Client: My target is the universal stress protein UspA from Haloferacales. What is the site like?

Consultant: It centers on a largely hydrophobic strand near the C-terminus, flanked by loops and helices.

Client: Here is the target: MAYDRIVVATEGSPCANRGVERAIDLAAESGATVHAVYVVDQGIGRPGDWDIVVERQEAEGEDALDTVGDMGAEAGVEVEKHLRRGQPAEQIVGFTEGIDADLIVMGTCGRSGFDRFRHAGSTTERVLRRSSVPVLAVPPDEST

And the starting binder: SNYFYAPFPEDSPEQGEEFIRRLRERYGEGEIEITRLGDDILARYKPVRPVEEIMKIWREVMAN

Backbone model:
Amino acid sequence: MAYDRIVVATEGSPCANRGVERAIDLAAESGATVHAVYVVDQGIGRPGDWDIVVERQEAEGEDALDTVGDMGAEAGVEVEKHLRRGQPAEQIVGFTEGIDADLIVMGTCGRSGFDRFRHAGSTTERVLRRSSVPVLAVPPDEST
Amino acid sequence: SNYFYAPFPEDSPEQGEEFIRRLRERYGEGEIEITRLGDDILARYKPVRPVEEIMKIWREVMAN
């Protein structure tokens, strides 16, 4: 068996959902457990409104993780849900190392949905540069 | 298409080249598009290729 534990990063966007779908499909074929990770970014809302922004992000994270759990249940796949706080790439890689996971799966969007993926230093790029395990990057459909 | 990112230790250029060689032997030179990111390899391939096979190749290269 090539892998027992798959980490999938999600931020609730349509692009992240493609990565989640792919991770669940892989786990259904292999019997692996999916560890879904949502990271509340520490850099959001720093001056004056931090508590409000963090609460909104935590609520969004819980909803996104619940969606992954529902998708796993429909496919007969065990999903563990993890809400983390910090810098996204560091938390994703650190969590992966902490559980000795075999593979990271990430959906990528380029410019649509979540702007983090279209800048130099995007979360995906940072994960690729730091990961000691393979990363499967799932782009949006290449329509035409 | 999916992108499989294969990390390799900083001082192991022969491992990345061996990984590429094995991928090309298994799937044919026209089936996989290779991009080098330093010592690491990014392979773009059609979604129907089994990730498990690529993972096994990576593990075998890393063990040497």

Consultant: The structures and outcomes we discuss are all computed, with no measurements behind them. The binder's first strand pairs with that target strand, backbone to backbone, while its second helix lies alongside.

Client: Do Ser1 to Thr, Arg44 to Phe, Pro47 to Asn and Met55 to Leu weaken or strengthen the binder's grip? On the target, Ser1 grazes Pro139, Arg44 salt-bridges Glu142, Pro47 grazes Arg22, and Met55 rests against Tyr3 and Pro134.

Consultant: Neither; the predicted grip is essentially unchanged, so the start remains the working design. Leu55 keeps the same partners. The salt bridge goes, perhaps offset by new contacts from binder Asn2 and Leu37 to target Arg22 and Phe117.

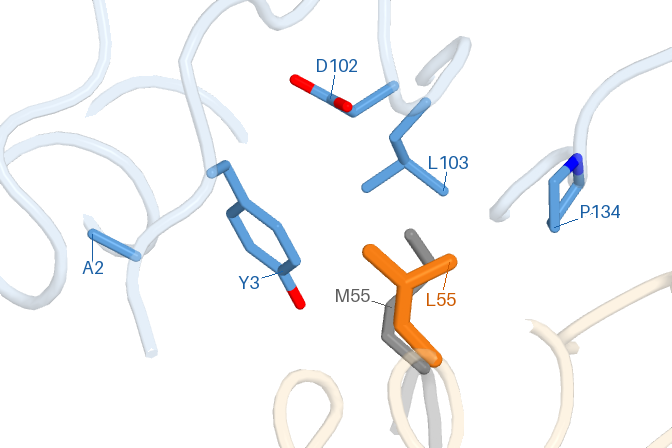
Met55 to Leu near target Tyr3 and Pro134, with the old side chain gray, the new orange and target residues blue. Throughout, dashed lines are the polar contacts of just the one model drawn; only those that persist from model to model count as bonds in the text.

Client: How does Asp40 to Asn with Glu52 to Lys rank? Asp40, in the third strand, has no lasting contact; Glu52, in the second helix, brushes target Ala2 and Tyr3.

Consultant: Above the start in predicted binding, so this becomes the working design. Lys52 settles against target Tyr3, while Asn40 stays uninvolved. Shedding negative charge may suit this acidic target, but neither mutation can be credited alone.

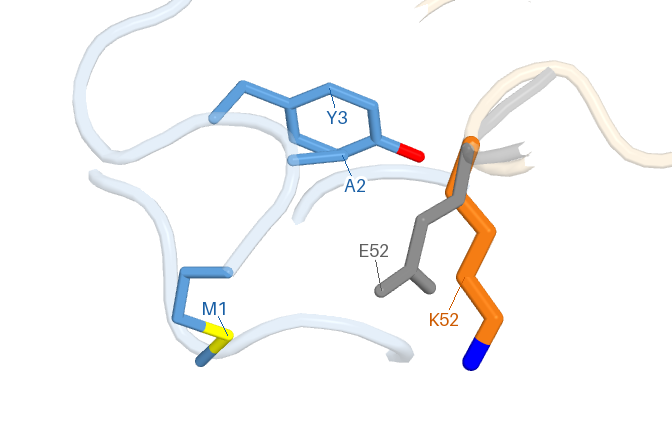
Glu52 to Lys beside target Met1, Ala2 and Tyr3.

Client: True or false: Ser1 to Arg, Tyr5 to Val, Pro7 to Val and Arg59 to Glu cost binding. Tyr5 holds target Leu128 and Val135, Pro7 covers target Ser132 through Pro134, and Arg59 salt-bridges target Asp102.

Consultant: True; the predicted loss is large. No reliable pose emerges, so repulsion between Glu59 and target Asp102 is only a guess.

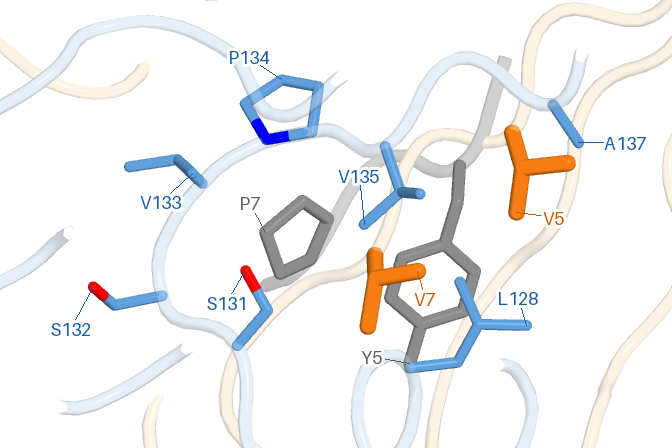
Tyr5 to Val and Pro7 to Val near target Leu128, Pro134 and Val135.

Client: Do Pro7 to Ser and Val51 to Asn make a stronger partner? Val51, in the second helix, nestles against target Leu26 and Leu136.

Consultant: No, a far weaker one is predicted. The pose changes, with Ser7 pairing with target Val135 and Asn51 hydrogen-bonding to target Asp141. Replacing proline frees a backbone NH, which may let the strand slip.

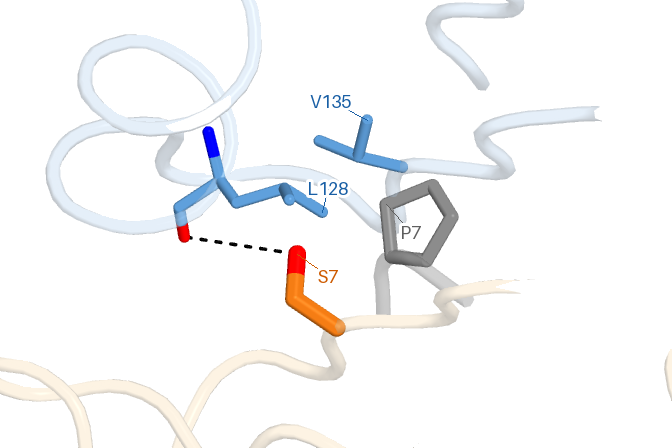
Pro7 to Ser near target Leu128 and Val135, with the old binder laid onto the new pose.

Client: Is computed binding better with Tyr3 to Phe and Pro7 to Ala? Binder Tyr3 pairs with target Ala137 and leans on Pro139.

Consultant: No, it is predicted to be far worse, with no dependable pose. The missing hydroxyl, the missing proline ring or both could be responsible.

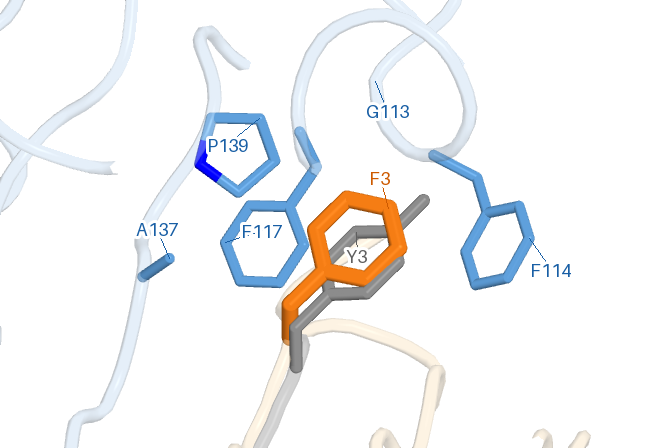
Tyr3 to Phe near target Phe114, Ala137 and Pro139.

Client: Do Tyr3 to Ile, Phe4 to His, Pro7 to Ile and Lys52 to Arg tighten or loosen the grip? Phe4 and Pro7 both touch target Pro134, and Lys52 touches target Tyr3.

Consultant: They loosen it greatly in the prediction, leaving the binder's placement uncertain. Changing three first-strand residues plausibly spoils that strand's fit.

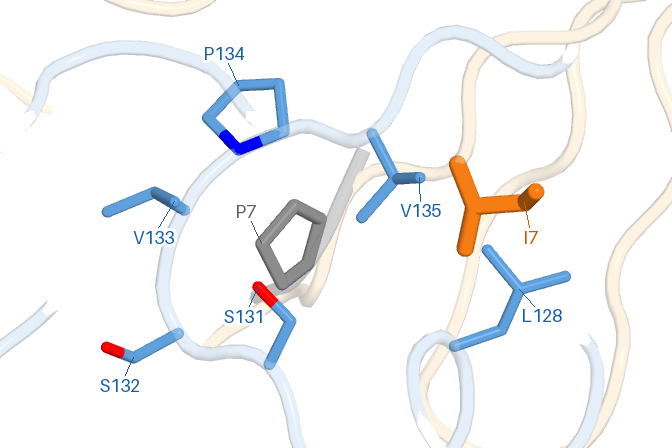
Pro7 to Ile near target Ser132 through Pro134, with the mutant laid onto the earlier pose.

Client: Where does Phe4 to Met with Tyr45 to Asp rank? Phe4 sits on target Pro134, while third-strand Tyr45 just reaches target Leu136.

Consultant: Below the working design in predicted binding. Met4 still meets Pro134, but Asp45 makes no stable contact. Losing two aromatic rings and adding a charge probably suits this hydrophobic patch poorly.

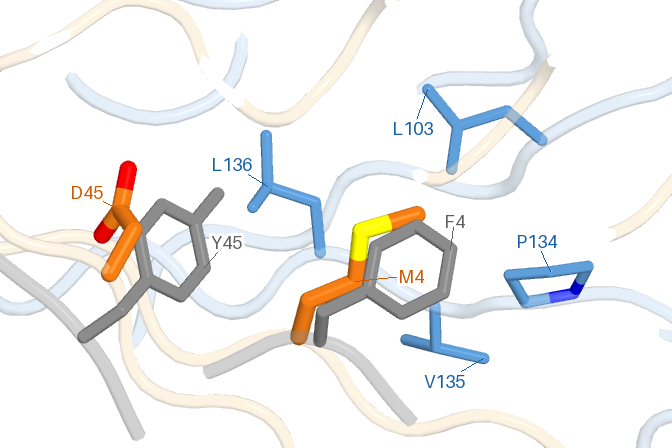
Phe4 to Met and Tyr45 to Asp near target Pro134 and Leu136.

Client: True or false: binding suffers with Ser1 to Leu, Tyr3 to Met, Tyr5 to Phe and Pro7 to Tyr. The old residues line the target strand and adjoining loops.

Consultant: True, a heavy loss is expected. Without a trustworthy pose, contacts cannot explain it.

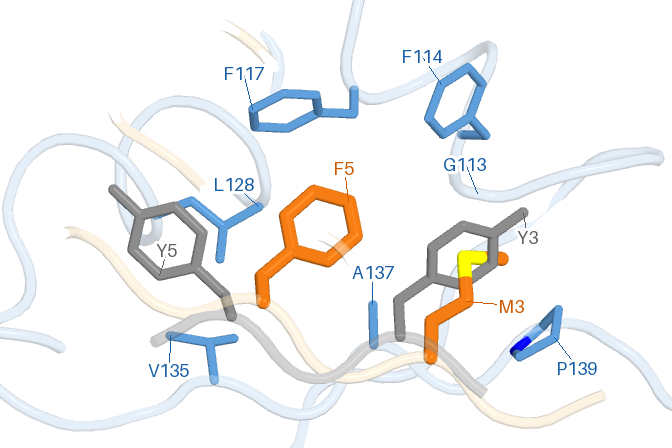
Tyr3 to Met and Tyr5 to Phe near target Phe117, Leu128 and Ala137.

Client: Would Phe4 to Met with Tyr5 to Arg give a stronger partner? Phe4 covers target Pro134; Tyr5 hydrogen-bonds to the backbones of target Leu128 and Val135.

Consultant: No, a much weaker one, as modelled. Arg5 keeps both bonds but no longer packs against Val135, and Met4 only skims the surface. Arg5 also lies against target Arg129, where like charges may repel.

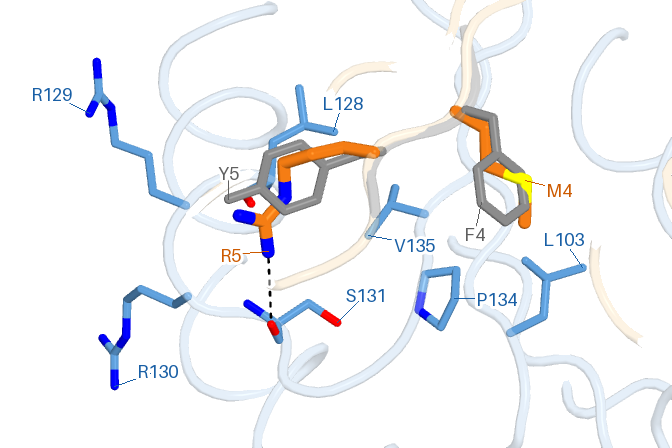
Tyr5 to Arg and Phe4 to Met near target Leu128, Arg129 and Pro134.

Client: Is it predicted to bind better with Tyr5 to Ala, Tyr45 to Leu, Lys46 to Glu and Lys52 to Leu? On the target, Tyr5 holds Leu128 and Val135, Tyr45 grazes Leu136 and Lys52 meets Tyr3; loop residue Lys46 has no steady partner.

Consultant: Yes, far better by prediction, and all four enter the working design. Ala5 keeps the backbone pairing and touches target Phe117 and Leu128. Leu52 spreads across target Tyr3, Leu26, Glu29 and Ser30, while binder Tyr3 and Glu33 gain target Phe114. Alanine may let the target's phenylalanines approach while leucine anchors the helix, though no mutation is isolated.

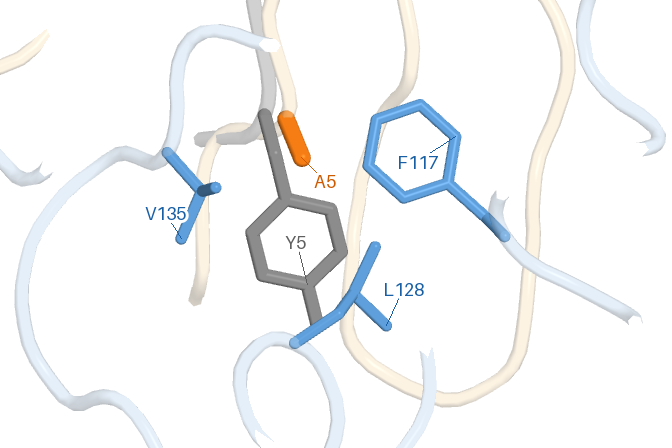
Tyr5 to Ala beside target Phe117, Leu128 and Val135.

Client: Do Tyr3 to Phe, Phe4 to Tyr, Leu37 to Ile and Asn40 to Phe weaken or strengthen that grip? Binder Tyr3 now touches target Gly113, Phe114, Arg116, Phe117 and Pro139. Phe4 meets target Pro134 and Leu136, Leu37 meets target Phe117 and Arg118, and Asn40 hydrogen-bonds to target Leu128.

Consultant: They sharply weaken the predicted grip. Phe3 loses Arg116 and Pro139, Tyr4 loses Leu136, and Ile37 trades Phe117 for Phe114. Phe40's side chain cannot make the hydrogen bond. These losses probably add up.

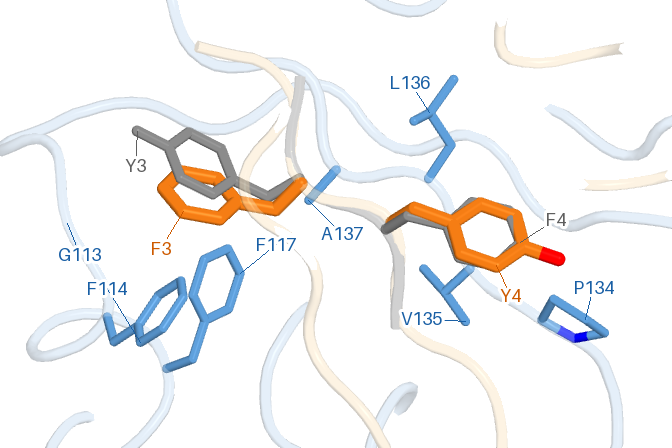
Tyr3 to Phe and Phe4 to Tyr near target Phe114, Phe117 and Pro134.

Client: How does Pro7 to Ala with Ala43 to Leu compare? Pro7 still covers target Ser132 through Pro134; third-strand Ala43 brushes target Phe114.

Consultant: Far below the working design in computed binding. Ala7 only grazes target Ser131 and Ser132, Leu43 finds no partner, and binder Tyr3 and Glu33 lose Phe114. Alanine seems too small for the loop, and leucine may disturb neighboring packing.

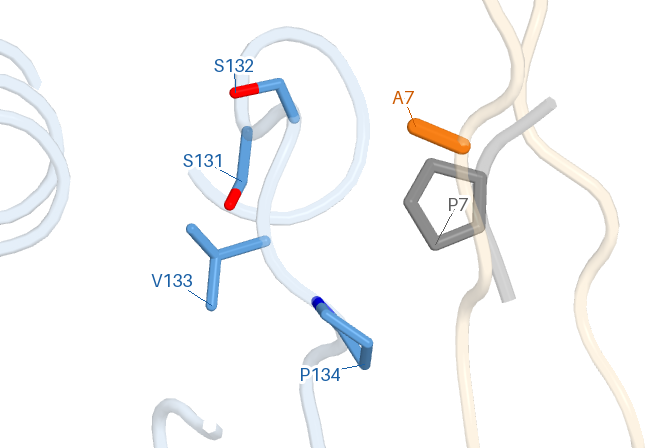
Pro7 to Ala beside target Ser131 through Pro134.

Client: True or false: Tyr3 to Thr, Phe4 to Ile, Asn40 to Phe and Leu52 to Tyr cost binding. The first three hold the contacts I listed, and Leu52 bridges target Tyr3 and the Leu26 helix.

Consultant: True; much predicted binding is lost. Thr3 and Ile4 touch less, Phe40 again lacks the hydrogen bond, and Tyr52 reaches only target Met1 and Ser30. Its ring may not fit where leucine does.

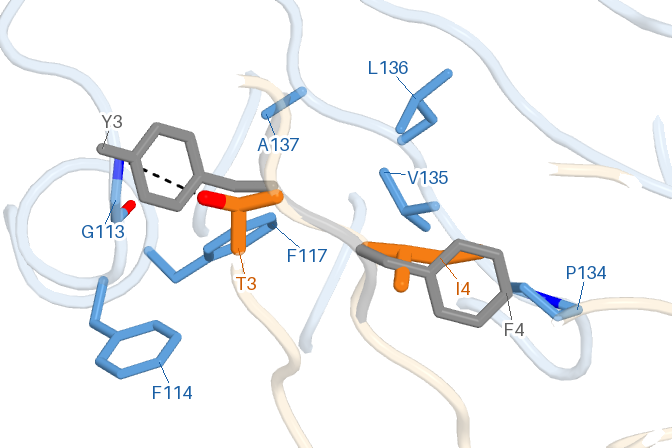
Tyr3 to Thr and Phe4 to Ile near target Phe114, Pro134 and Leu136.

Client: Do Ala5 to Ile, Leu37 to Met, Met55 to Ala and Arg59 to Lys yield a stronger partner? Ala5 and Leu37 share target Phe117; Met55 and Arg59 share target Tyr3 and Asp102.

Consultant: No, a far weaker one is expected. Ile5 keeps its partners and Lys59 still salt-bridges Asp102, but Met37 shifts to target Phe114 and Ala55 scarcely reaches the surface. Binder Pro7 also loses target Val133 and Pro134. Lost packing is the likely cause.

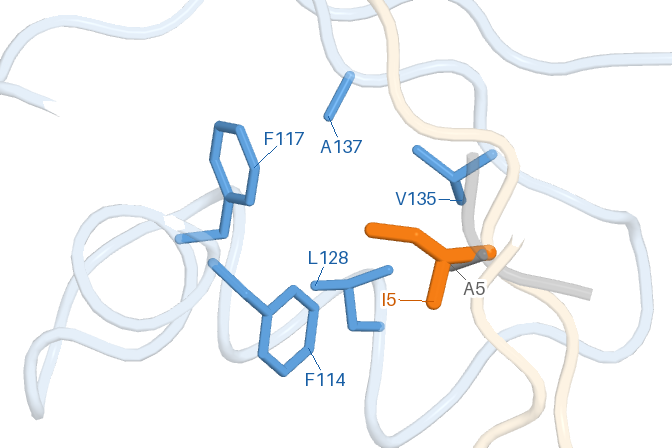
Ala5 to Ile near target Phe117, Leu128 and Val135.

Client: Is modelled binding better with Pro7 to Tyr, Asn40 to Leu, Lys56 to Ile and Arg59 to Asn? Pro7 covers the target loop, Asn40 bonds to target Leu128, and Lys56 and Arg59 contact target Tyr3.

Consultant: No, far worse in the prediction. Tyr7 moves to target Leu128 and Arg129, Leu40 loses contact, and Asn59 gives up the salt bridge, although Ile56 keeps a backbone hydrogen bond. Tyrosine may be too bulky for proline's place.

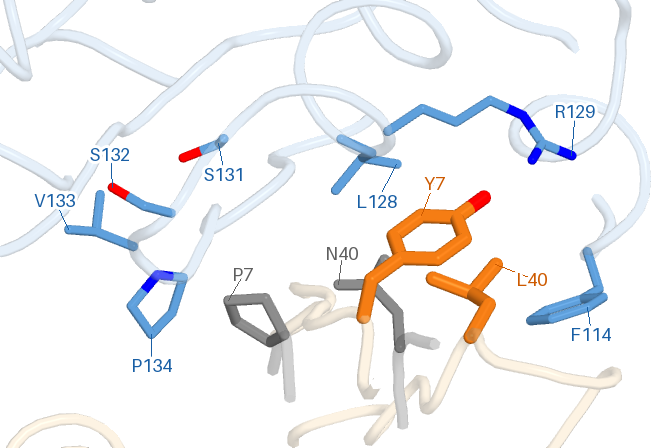
Pro7 to Tyr and Asn40 to Leu near target Leu128, Arg129 and Ser132.

Client: Do binder Glu29 to Pro and Pro50 to Leu strengthen or weaken the grip? Both sit in loops without steady target contact.

Consultant: They greatly weaken the modelled grip. Neither new residue engages the target, yet binder Asn2 loses target Arg22 and Leu136, and Pro7 loses target Pro134. Direct contacts don't explain this; adding one proline and removing another may reshape the binder.

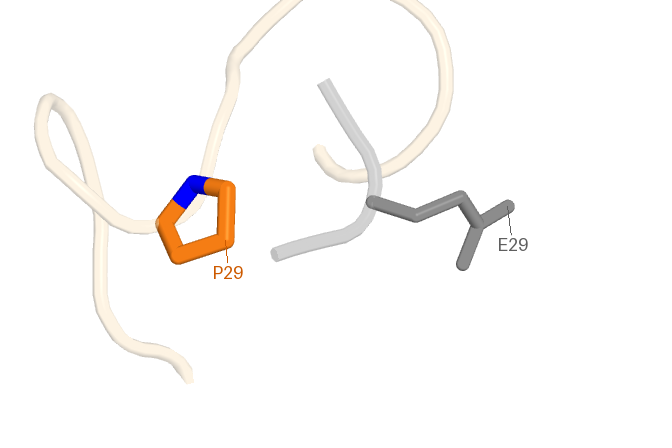
Glu29 to Pro, with the old binder laid onto the new pose and no target residue close enough to draw.

Client: Which design is best overall?

Consultant: The one carrying Tyr5 to Ala, Asp40 to Asn, Tyr45 to Leu, Lys46 to Glu and Glu52 to Leu, predicted to bind far better than the start: SNYFAAPFPEDSPEQGEEFIRRLRERYGEGEIEITRLGDNILARLEPVRPVLEIMKIWREVMAN

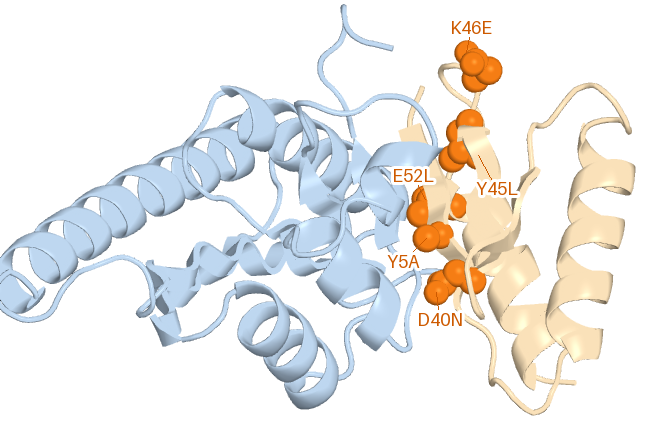
The final complex, with the target pale blue, the binder pale orange and side chains changed from the start as orange spheres.

Client: What does this target want from a binder?

Consultant: The predictions favor a strand paired with target Val135 and Ala137, carrying aromatic Tyr3 and Phe4, small Ala5 and rigid Pro7. Nearby, they favor hydrophobic Leu37 against target Phe117 and polar Asn40 bonding to target Leu128. On the binder's helix, they favor nonpolar Val51, Leu52, Met55 and Trp58, with positive Arg59 facing target Asp102.

They argue against replacing Pro7, putting bulk or charge at position 5, trimming the helix's packing or rearranging loop prolines. Because the mutations come in groups, each single-position preference remains an inference.